The target is Cx9C motif-containing protein 4, a mitochondrial protein from leotiomyceta, and the sequence used may be only one domain of it: MPLKNDIATEQPCHSKACAIQDCLAKNNYSEEKCRSQVDALYDCCNAFYEKNGDDATSVSCPKAHLLRLKMKQRSEERQA

The starting binder is an antibody Fv, made of heavy-chain and light-chain variable domains: VH: EVQLVESGGGLIQPGGSLRLSCAASGFLLIDYEMSWVRQAPGKGLEWVSVIEEDGSTYYADSVKGRFTISRDNSKNTLYLQMSSLRAEDTAVYYCARIIFHIFPYWGQGTMVTVSS VL: DIQMTQSPFTLSASVGDRVTITCRASQSVYSYLNWYQQKPGKAPKLLIYAASRLDSGVPSRFSGSESGTDFTLTISSLQPEDFATYYCQQTYSLPYTFGQGTKVEIK

Predicted structure:
Amino acid sequence: MPLKNDIATEQPCHSKACAIQDCLAKNNYSEEKCRSQVDALYDCCNAFYEKNGDDATSVSCPKAHLLRLKMKQRSEERQA
Amino acid sequence: EVQLVESGGGLIQPGGSLRLSCAASGFLLIDYEMSWVRQAPGKGLEWVSVIEEDGSTYYADSVKGRFTISRDNSKNTLYLQMSSLRAEDTAVYYCARIIFHIFPYWGQGTMVTVSS
Amino acid sequence: DIQMTQSPFTLSASVGDRVTITCRASQSVYSYLNWYQQKPGKAPKLLIYAASRLDSGVPSRFSGSESGTDFTLTISSLQPEDFATYYCQQTYSLPYTFGQGTKVEIK
Repeated sequence: MPLKNDIATEQPCHSKACAIQDCLAKNNYSEEKCRSQVDALYDCCNAFYEKNGDDATSVSCPKAHLLRLKMKQRSEERQA
Repeated sequence: EVQLVESGGGLIQPGGSLRLSCAASGFLLIDYEMSWVRQAPGKGLEWVSVIEEDGSTYYADSVKGRFTISRDNSKNTLYLQMSSLRAEDTAVYYCARIIFHIFPYWGQGTMVTVSS
Repeated sequence: DIQMTQSPFTLSASVGDRVTITCRASQSVYSYLNWYQQKPGKAPKLLIYAASRLDSGVPSRFSGSESGTDFTLTISSLQPEDFATYYCQQTYSLPYTFGQGTKVEIK
């Protein structure tokens, strides 16, 4: 689904979270095998927080500061 | 493979203290939310506590102020410190790993009996 | 807190029966609902996540559905290994509450 529609829905980023759950169930709940789905959720959640501020909430998204920690960790994995 | 092994259960008198451990293998605890869930004999499941990746902790009202969830990342071990124990705390205590709102992995449980 | 009201508490059935267990949330949990099977002396085993998605290795006779705040677990043709206790759990908001359980017994 388009990123714009996903962050503007009643459940921001829900489709991305569902995609992660499905990938994890297929891959023994190994996050490393679902990195593309995880990165897609993080991008959606980052856009959600940019639009709505860090005090906004979505059940599908980590808290803003945890999101940034996770995205930094993923960035470091790519550069190593 | 992911494994969770609880230990530290036993018989304790009311008012006593006990620390449960959950040794994790096959993953790093720091990367996941971890939870304790208990089940009194013949009863249903009751969520007890969670620790999030950033160290934030949350508790069921029934245990708040008496139980403390923590972890030692160097030993890859989750803990539940229980104090001021009551008969109603008698239960099998499970540790569980949470990922994206799913609890797919559970330990075998450790039994805590609080009886005078 | 979100209450999960599960019914029936006990269900007697024969092998081959279609079994339906219901769970009602006291408010919307959307699709953040899991189902577990538990046999005596064992930890709960995840069956269904996201209200309707089967975990890997779960037989296709199990299915889940949702309608508003009502959720169902269906076993299309009960097998001898399906006699167990079943729990729903919402993971929408803390505390992550469970239903009271449904014990499926042999008739």

The site is mostly helical. It combines nonpolar residues (I20, L24, V38, L41) with polar ones (H14, Q21, D22), and takes in loops bearing E10 and Q11, N28 and Y29, and V59 to K63. Residues are numbered sequentially along each chain, not by an antibody convention. All structures and effects described here are model-based predictions, untested by experiment. Each trial is built on and compared with the current lead, initially the starting design.

The first trial examines heavy-chain E52->S with light-chain D55->L and S56->Y. E52 forms a salt bridge with target K63, D55 hydrogen-bonds to and rests against target Y29, and S56 grazes target A25. Predicted binding is greatly diminished, and the swaps are dropped. The model cannot place this variant reliably. Removing polar anchors on both chains may be responsible, but no single swap can be blamed.

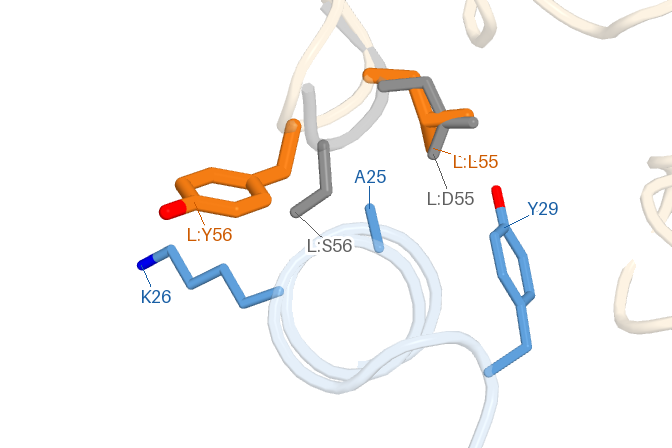
Light-chain D55->L and S56->Y near target A25, K26 and Y29, with old side chains in gray, new ones in orange and target residues in blue. Only one of the repeated predictions is pictured each time, with dashes for its possible hydrogen bonds; the description keeps to bonds found in a majority of the models.

Light-chain D55->L is next combined with light-chain S31->Y and heavy-chain H101->I. S31 has no stable contact, while H101, in CDR-H3, lies against target V59 and hydrogen-bonds to its backbone. Compared with the current lead, the set produces far looser predicted binding and is discarded. Again no trustworthy complex emerges. Suspicion falls on the shared D55->L, since leucine cannot hydrogen-bond to Y29, but that swap is not isolated.

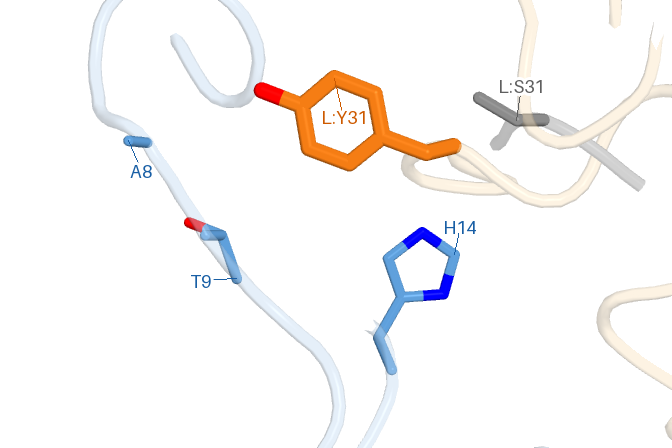
Light-chain S31->Y near target A8, T9 and H14.

Light-chain D55->N acts alone on the same CDR-L2 contact with target Y29. Predicted affinity stays about the same, and aspartate is retained. Asparagine preserves both the hydrogen bond and the packing, which suggests that the tyrosine needs a polar partner here but not a charged one.

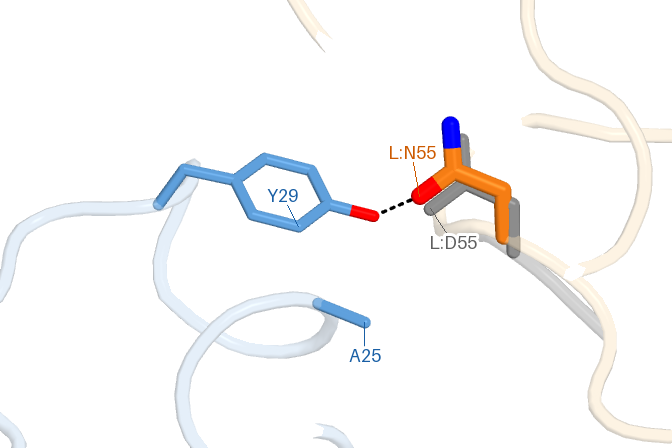
Light-chain D55->N beside target A25 and Y29.

Heavy-chain I99->L alters a CDR-H3 residue that sits against target L24. Modelled binding is diminished, so isoleucine stays. Leucine still meets L24, and the contacts do not explain the loss. Moving the side-chain branch point may subtly change the fit or the shape of the loop.

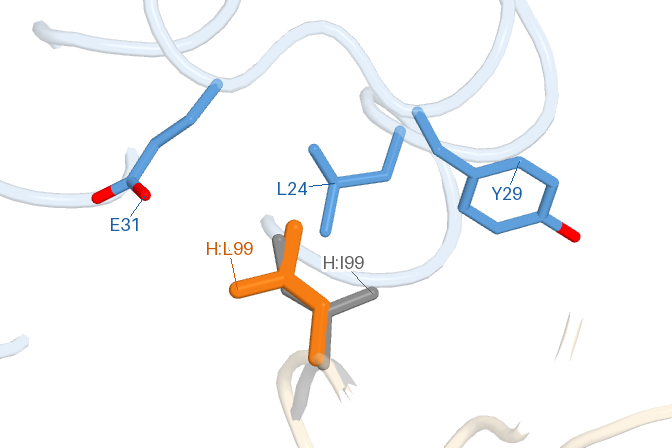
Heavy-chain I99->L near target L24, Y29 and E31.

Light-chain Y32->W replaces a CDR-L1 tyrosine that hydrogen-bonds to target H14 and S60 and leans on H14 and V59. The swap produces much tighter predicted binding, and this variant becomes the current lead. Tryptophan gives up the original hydrogen bonds, forms one with Q11, and covers H14, V59 and S60. Its broader ring probably fills the space between the H14 helix and the V59 loop more completely, while still offering a polar group.

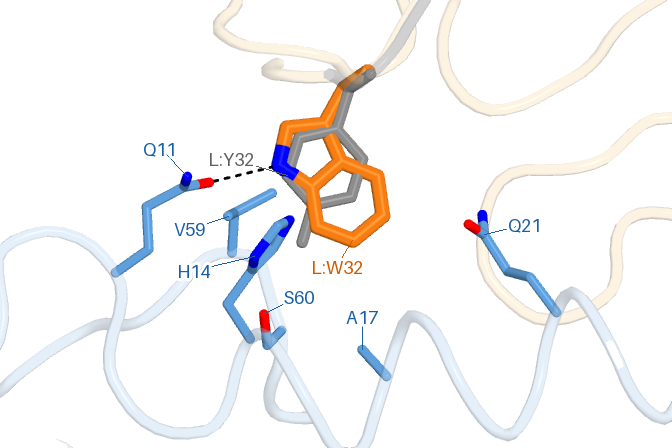
Light-chain Y32->W among target Q11, H14, A17, Q21, V59 and S60.

Light-chain Y49->M changes a framework residue that lies across target Q21, D22 and A25 and hydrogen-bonds to D22. Predicted affinity goes down sharply, and the swap is rejected. Methionine reaches Q21 and A25 but loses D22, and the hydrogen bond from heavy-chain R97 to the backbone of target Y29 also disappears. A rigid ring with a hydroxyl seems to suit this partly polar helix face, and may steady neighbouring contacts.

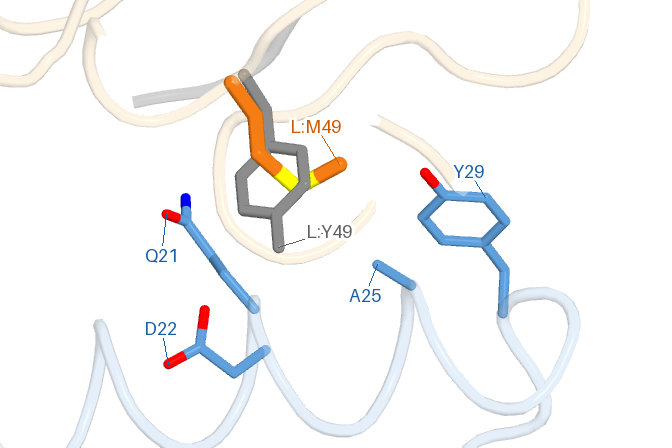
Light-chain Y49->M near target Q21, D22, A25 and Y29.

Heavy-chain D31->N concerns a CDR-H1 residue with a backbone hydrogen bond to target K70. Computed binding is essentially unaffected, and the current lead stands. Asparagine only brushes K70, and light-chain W32 slips off target S60. Neither contact appears to contribute much.

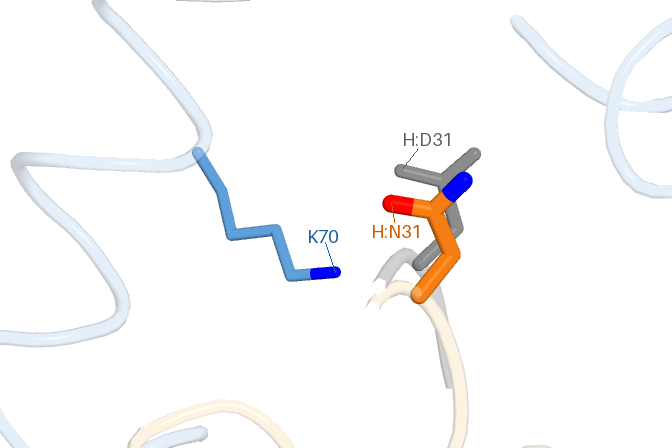
Heavy-chain D31->N beside target K70.

Heavy-chain S56->D puts a charge on a CDR-H2 position that hydrogen-bonds to target K63. It produces roughly equivalent predicted binding and is not kept. The hydrogen bond becomes a salt bridge, but heavy-chain E52 and D54 already pair with this lysine. Another carboxylate may add little once repulsion and the cost of shedding water are paid.

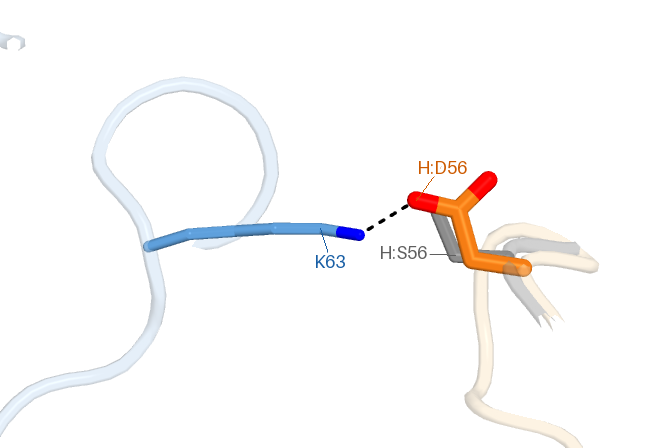
Heavy-chain S56->D beside target K63.

Light-chain Y30->N shortens a CDR-L1 side chain that hydrogen-bonds to target E10 and rests on E10 and Q11. Expected affinity goes down, so tyrosine remains. Asparagine loses E10 and hydrogen-bonds to Q11 instead. Light-chain W32 meanwhile loses its own bond to Q11 and its contact with S60, and picks up target A17 and Q21. Tyrosine's reach to E10 probably matters, and it may also help position the tryptophan.

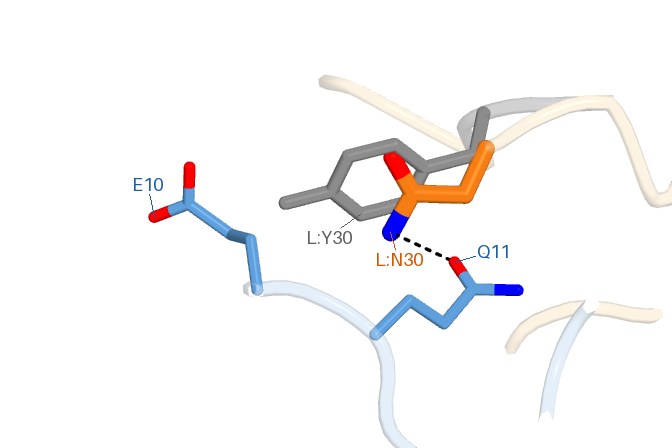
Light-chain Y30->N beside target E10 and Q11.

The next trial joins light-chain Y30->W and R53->K with heavy-chain I102->V. Y30 holds target E10 and Q11, R53 forms a salt bridge with target D22, and I102 nestles against target Q21 and Y29. Predicted binding is diminished, and none of the swaps is adopted. Lysine keeps the salt bridge, but valine scarcely reaches its partners, and the new tryptophan lies on target I7 and Q11 without bonding to E10. Either of those losses could account for the result.

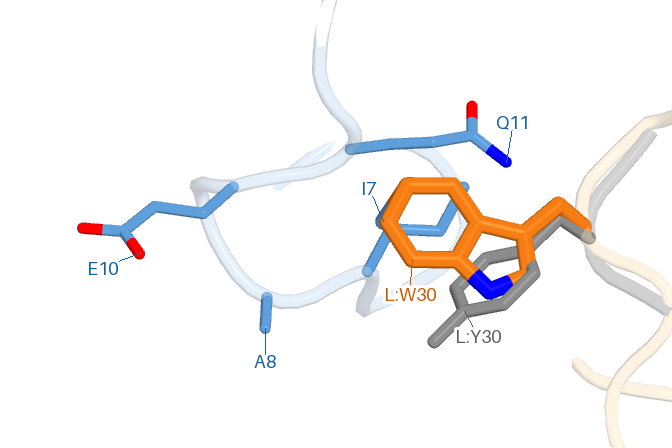
Light-chain Y30->W near target I7, A8, E10 and Q11.

Light-chain Y30->R, again at the E10 and Q11 contact, is tried with heavy-chain D54->T and Y58->R. D54 pairs with target K63 and touches target H65, while Y58 only skims K63. Together they produce looser modelled binding, leaving the current lead in place. Threonine trades the salt bridge for contact with target L66, and heavy-chain S56 loses its bond to K63. R58 finds no steady partner, and R30 makes only glancing contact despite the nearby glutamate. Both the K63 and E10 anchors appear weakened, though their shares cannot be separated.

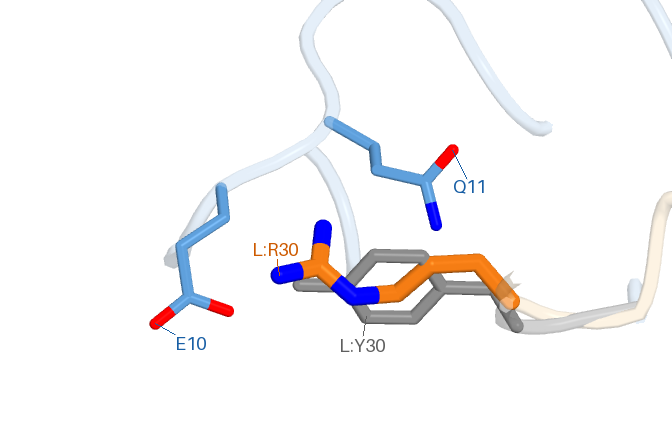
Light-chain Y30->R beside target E10 and Q11.

Heavy-chain D31->V, R97->S and F100->I are made together. D31 bonds through its backbone to target K70, and R97 bonds to the backbone of target Y29. F100 sits among target I20, L24, V38 and L41, with a backbone hydrogen bond to Q21. Predicted affinity goes down, and the set is abandoned. V31 makes only slight contact and S97 none that lasts. Isoleucine keeps I20 and Q21 but no longer reaches L24, V38 or L41. An underfilled hydrophobic pocket is a plausible cause, as is the lost arginine bond.

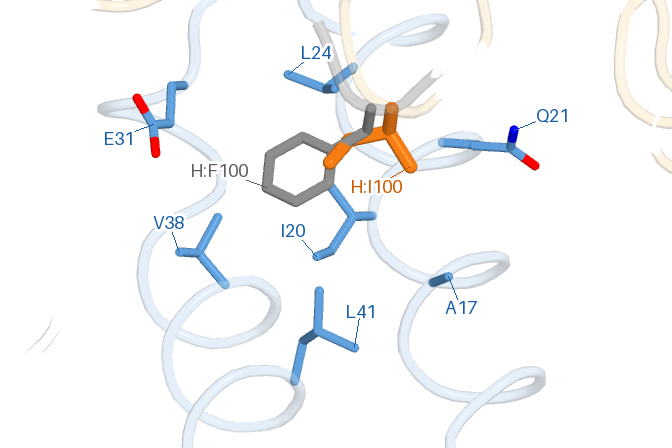
Heavy-chain F100->I near target I20, Q21, L24, V38 and L41.

Light-chain S31->D is examined at a CDR-L1 position with no stable target contact. Computed binding is largely unaffected, and the current lead is unchanged. Aspartate gains a hydrogen bond to target H14, which may do little more than replace bonds to water.

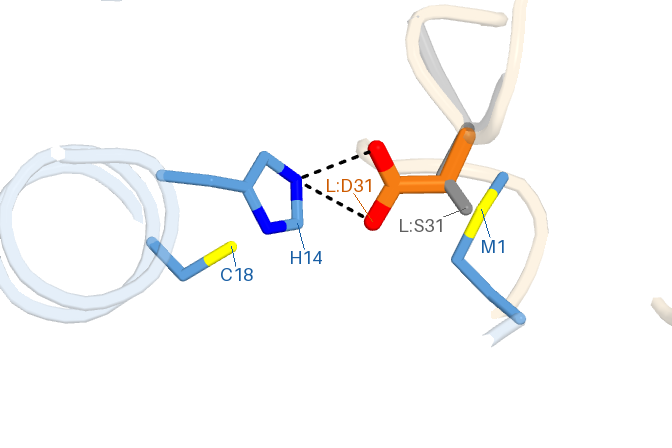
Light-chain S31->D near target M1, H14 and C18.

Light-chain S31->D then returns alongside heavy-chain F100->W, in the pocket of target I20, L24, V38 and L41, and light-chain T91->V, in CDR-L3 at the fringe of target V59. The combination produces tighter predicted binding, and all three swaps pass into the current lead. W100 keeps the phenylalanine's contacts, extends to target Y42 and P62, and hydrogen-bonds to target E31. D31 again bonds to H14, and V91 remains marginal. Since S31->D alone changed little, fuller occupation of the pocket is the likeliest explanation, although F100->W is not separated from its companions.

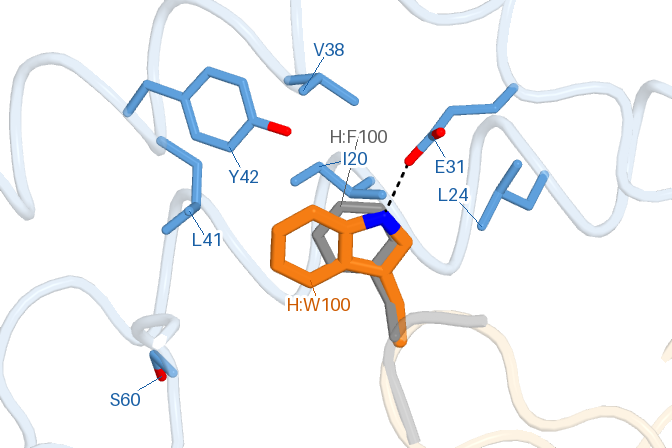
Heavy-chain F100->W among target I20, L24, E31, V38, L41 and Y42.

Heavy-chain I102->S places a small polar residue where isoleucine meets target Q21 and Y29. Expected affinity goes down steeply, and isoleucine is kept. Serine loses Y29 and hardly reaches Q21. Heavy-chain R97 also loses its bond to the Y29 backbone, and W100 its contact with target P62. The isoleucine's nonpolar bulk probably both covers the tyrosine and braces CDR-H3.

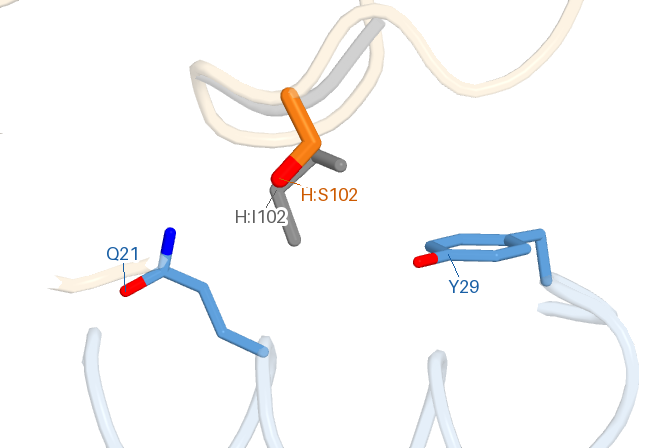
Heavy-chain I102->S beside target Q21 and Y29.

Heavy-chain E53->L and W100->V are examined with light-chain W32->Q. E53 rests on target L66, W100 fills the hydrophobic pocket, and W32 bonds to target Q11 while covering H14, A17, V59 and S60. Predicted binding is greatly diminished, and the swaps are set aside. L53 still meets L66, but valine retains only I20, Q21 and L24, and glutamine merely grazes H14 and Q21. Heavy-chain H101 also trades its hydrogen bond to target V59 for simple contact. Losing both large rings probably explains most of the decline, in unknown proportions.

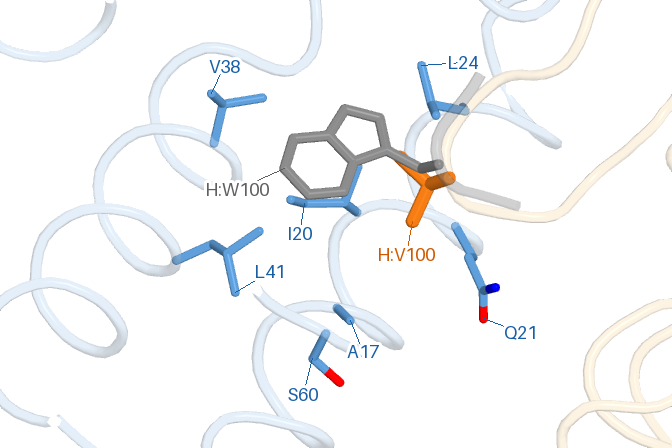
Heavy-chain W100->V near target I20, Q21, L24, V38 and L41.

The best design overall carries heavy-chain F100->W and light-chain S31->D, Y32->W and T91->V. Its interface is modelled with confidence, and it is predicted to bind far better than the starting design: VH: EVQLVESGGGLIQPGGSLRLSCAASGFLLIDYEMSWVRQAPGKGLEWVSVIEEDGSTYYADSVKGRFTISRDNSKNTLYLQMSSLRAEDTAVYYCARIIWHIFPYWGQGTMVTVSS VL: DIQMTQSPFTLSASVGDRVTITCRASQSVYDWLNWYQQKPGKAPKLLIYAASRLDSGVPSRFSGSESGTDFTLTISSLQPEDFATYYCQQVYSLPYTFGQGTKVEIK

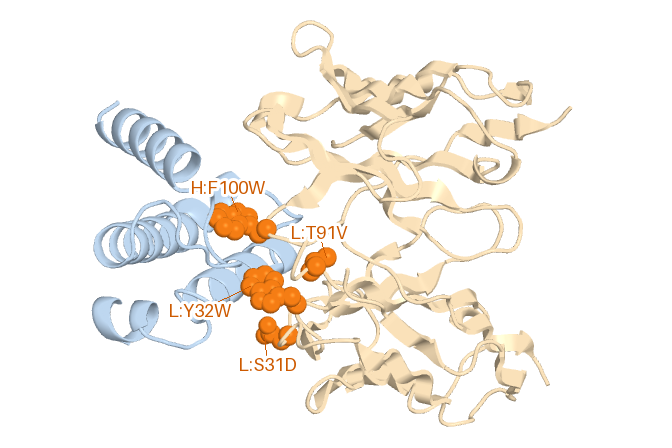
The whole final complex, with the target in pale blue, the binder in pale orange and side chains that differ from the start as orange spheres.

For this target, the predictions favor large aromatic side chains at two positions. Tryptophan at light-chain 32, between target H14 and V59, has the clearest support. Tryptophan also appears to suit heavy-chain 100, where it fills the pocket around target I20, L24, V38 and L41 and bonds to E31. Around these, the predictions favor isoleucine at heavy-chain 99 and 102, against target L24 and Y29, and tyrosine at light-chain 30 and 49, where it both packs and hydrogen-bonds to target E10 and D22 respectively.

Light-chain 55 accepts aspartate or asparagine beside target Y29. Heavy-chain E52 and D54 at target K63, and heavy-chain R97 and H101 at the target backbone, seem worth preserving, though they were changed only in combination. Extra charge at heavy-chain 56 or light-chain 31 brings no clear predicted gain by itself. The changes to avoid are shrinking the side chains that pack against the target, even if the replacement is also hydrophobic, and removing several polar anchors at once.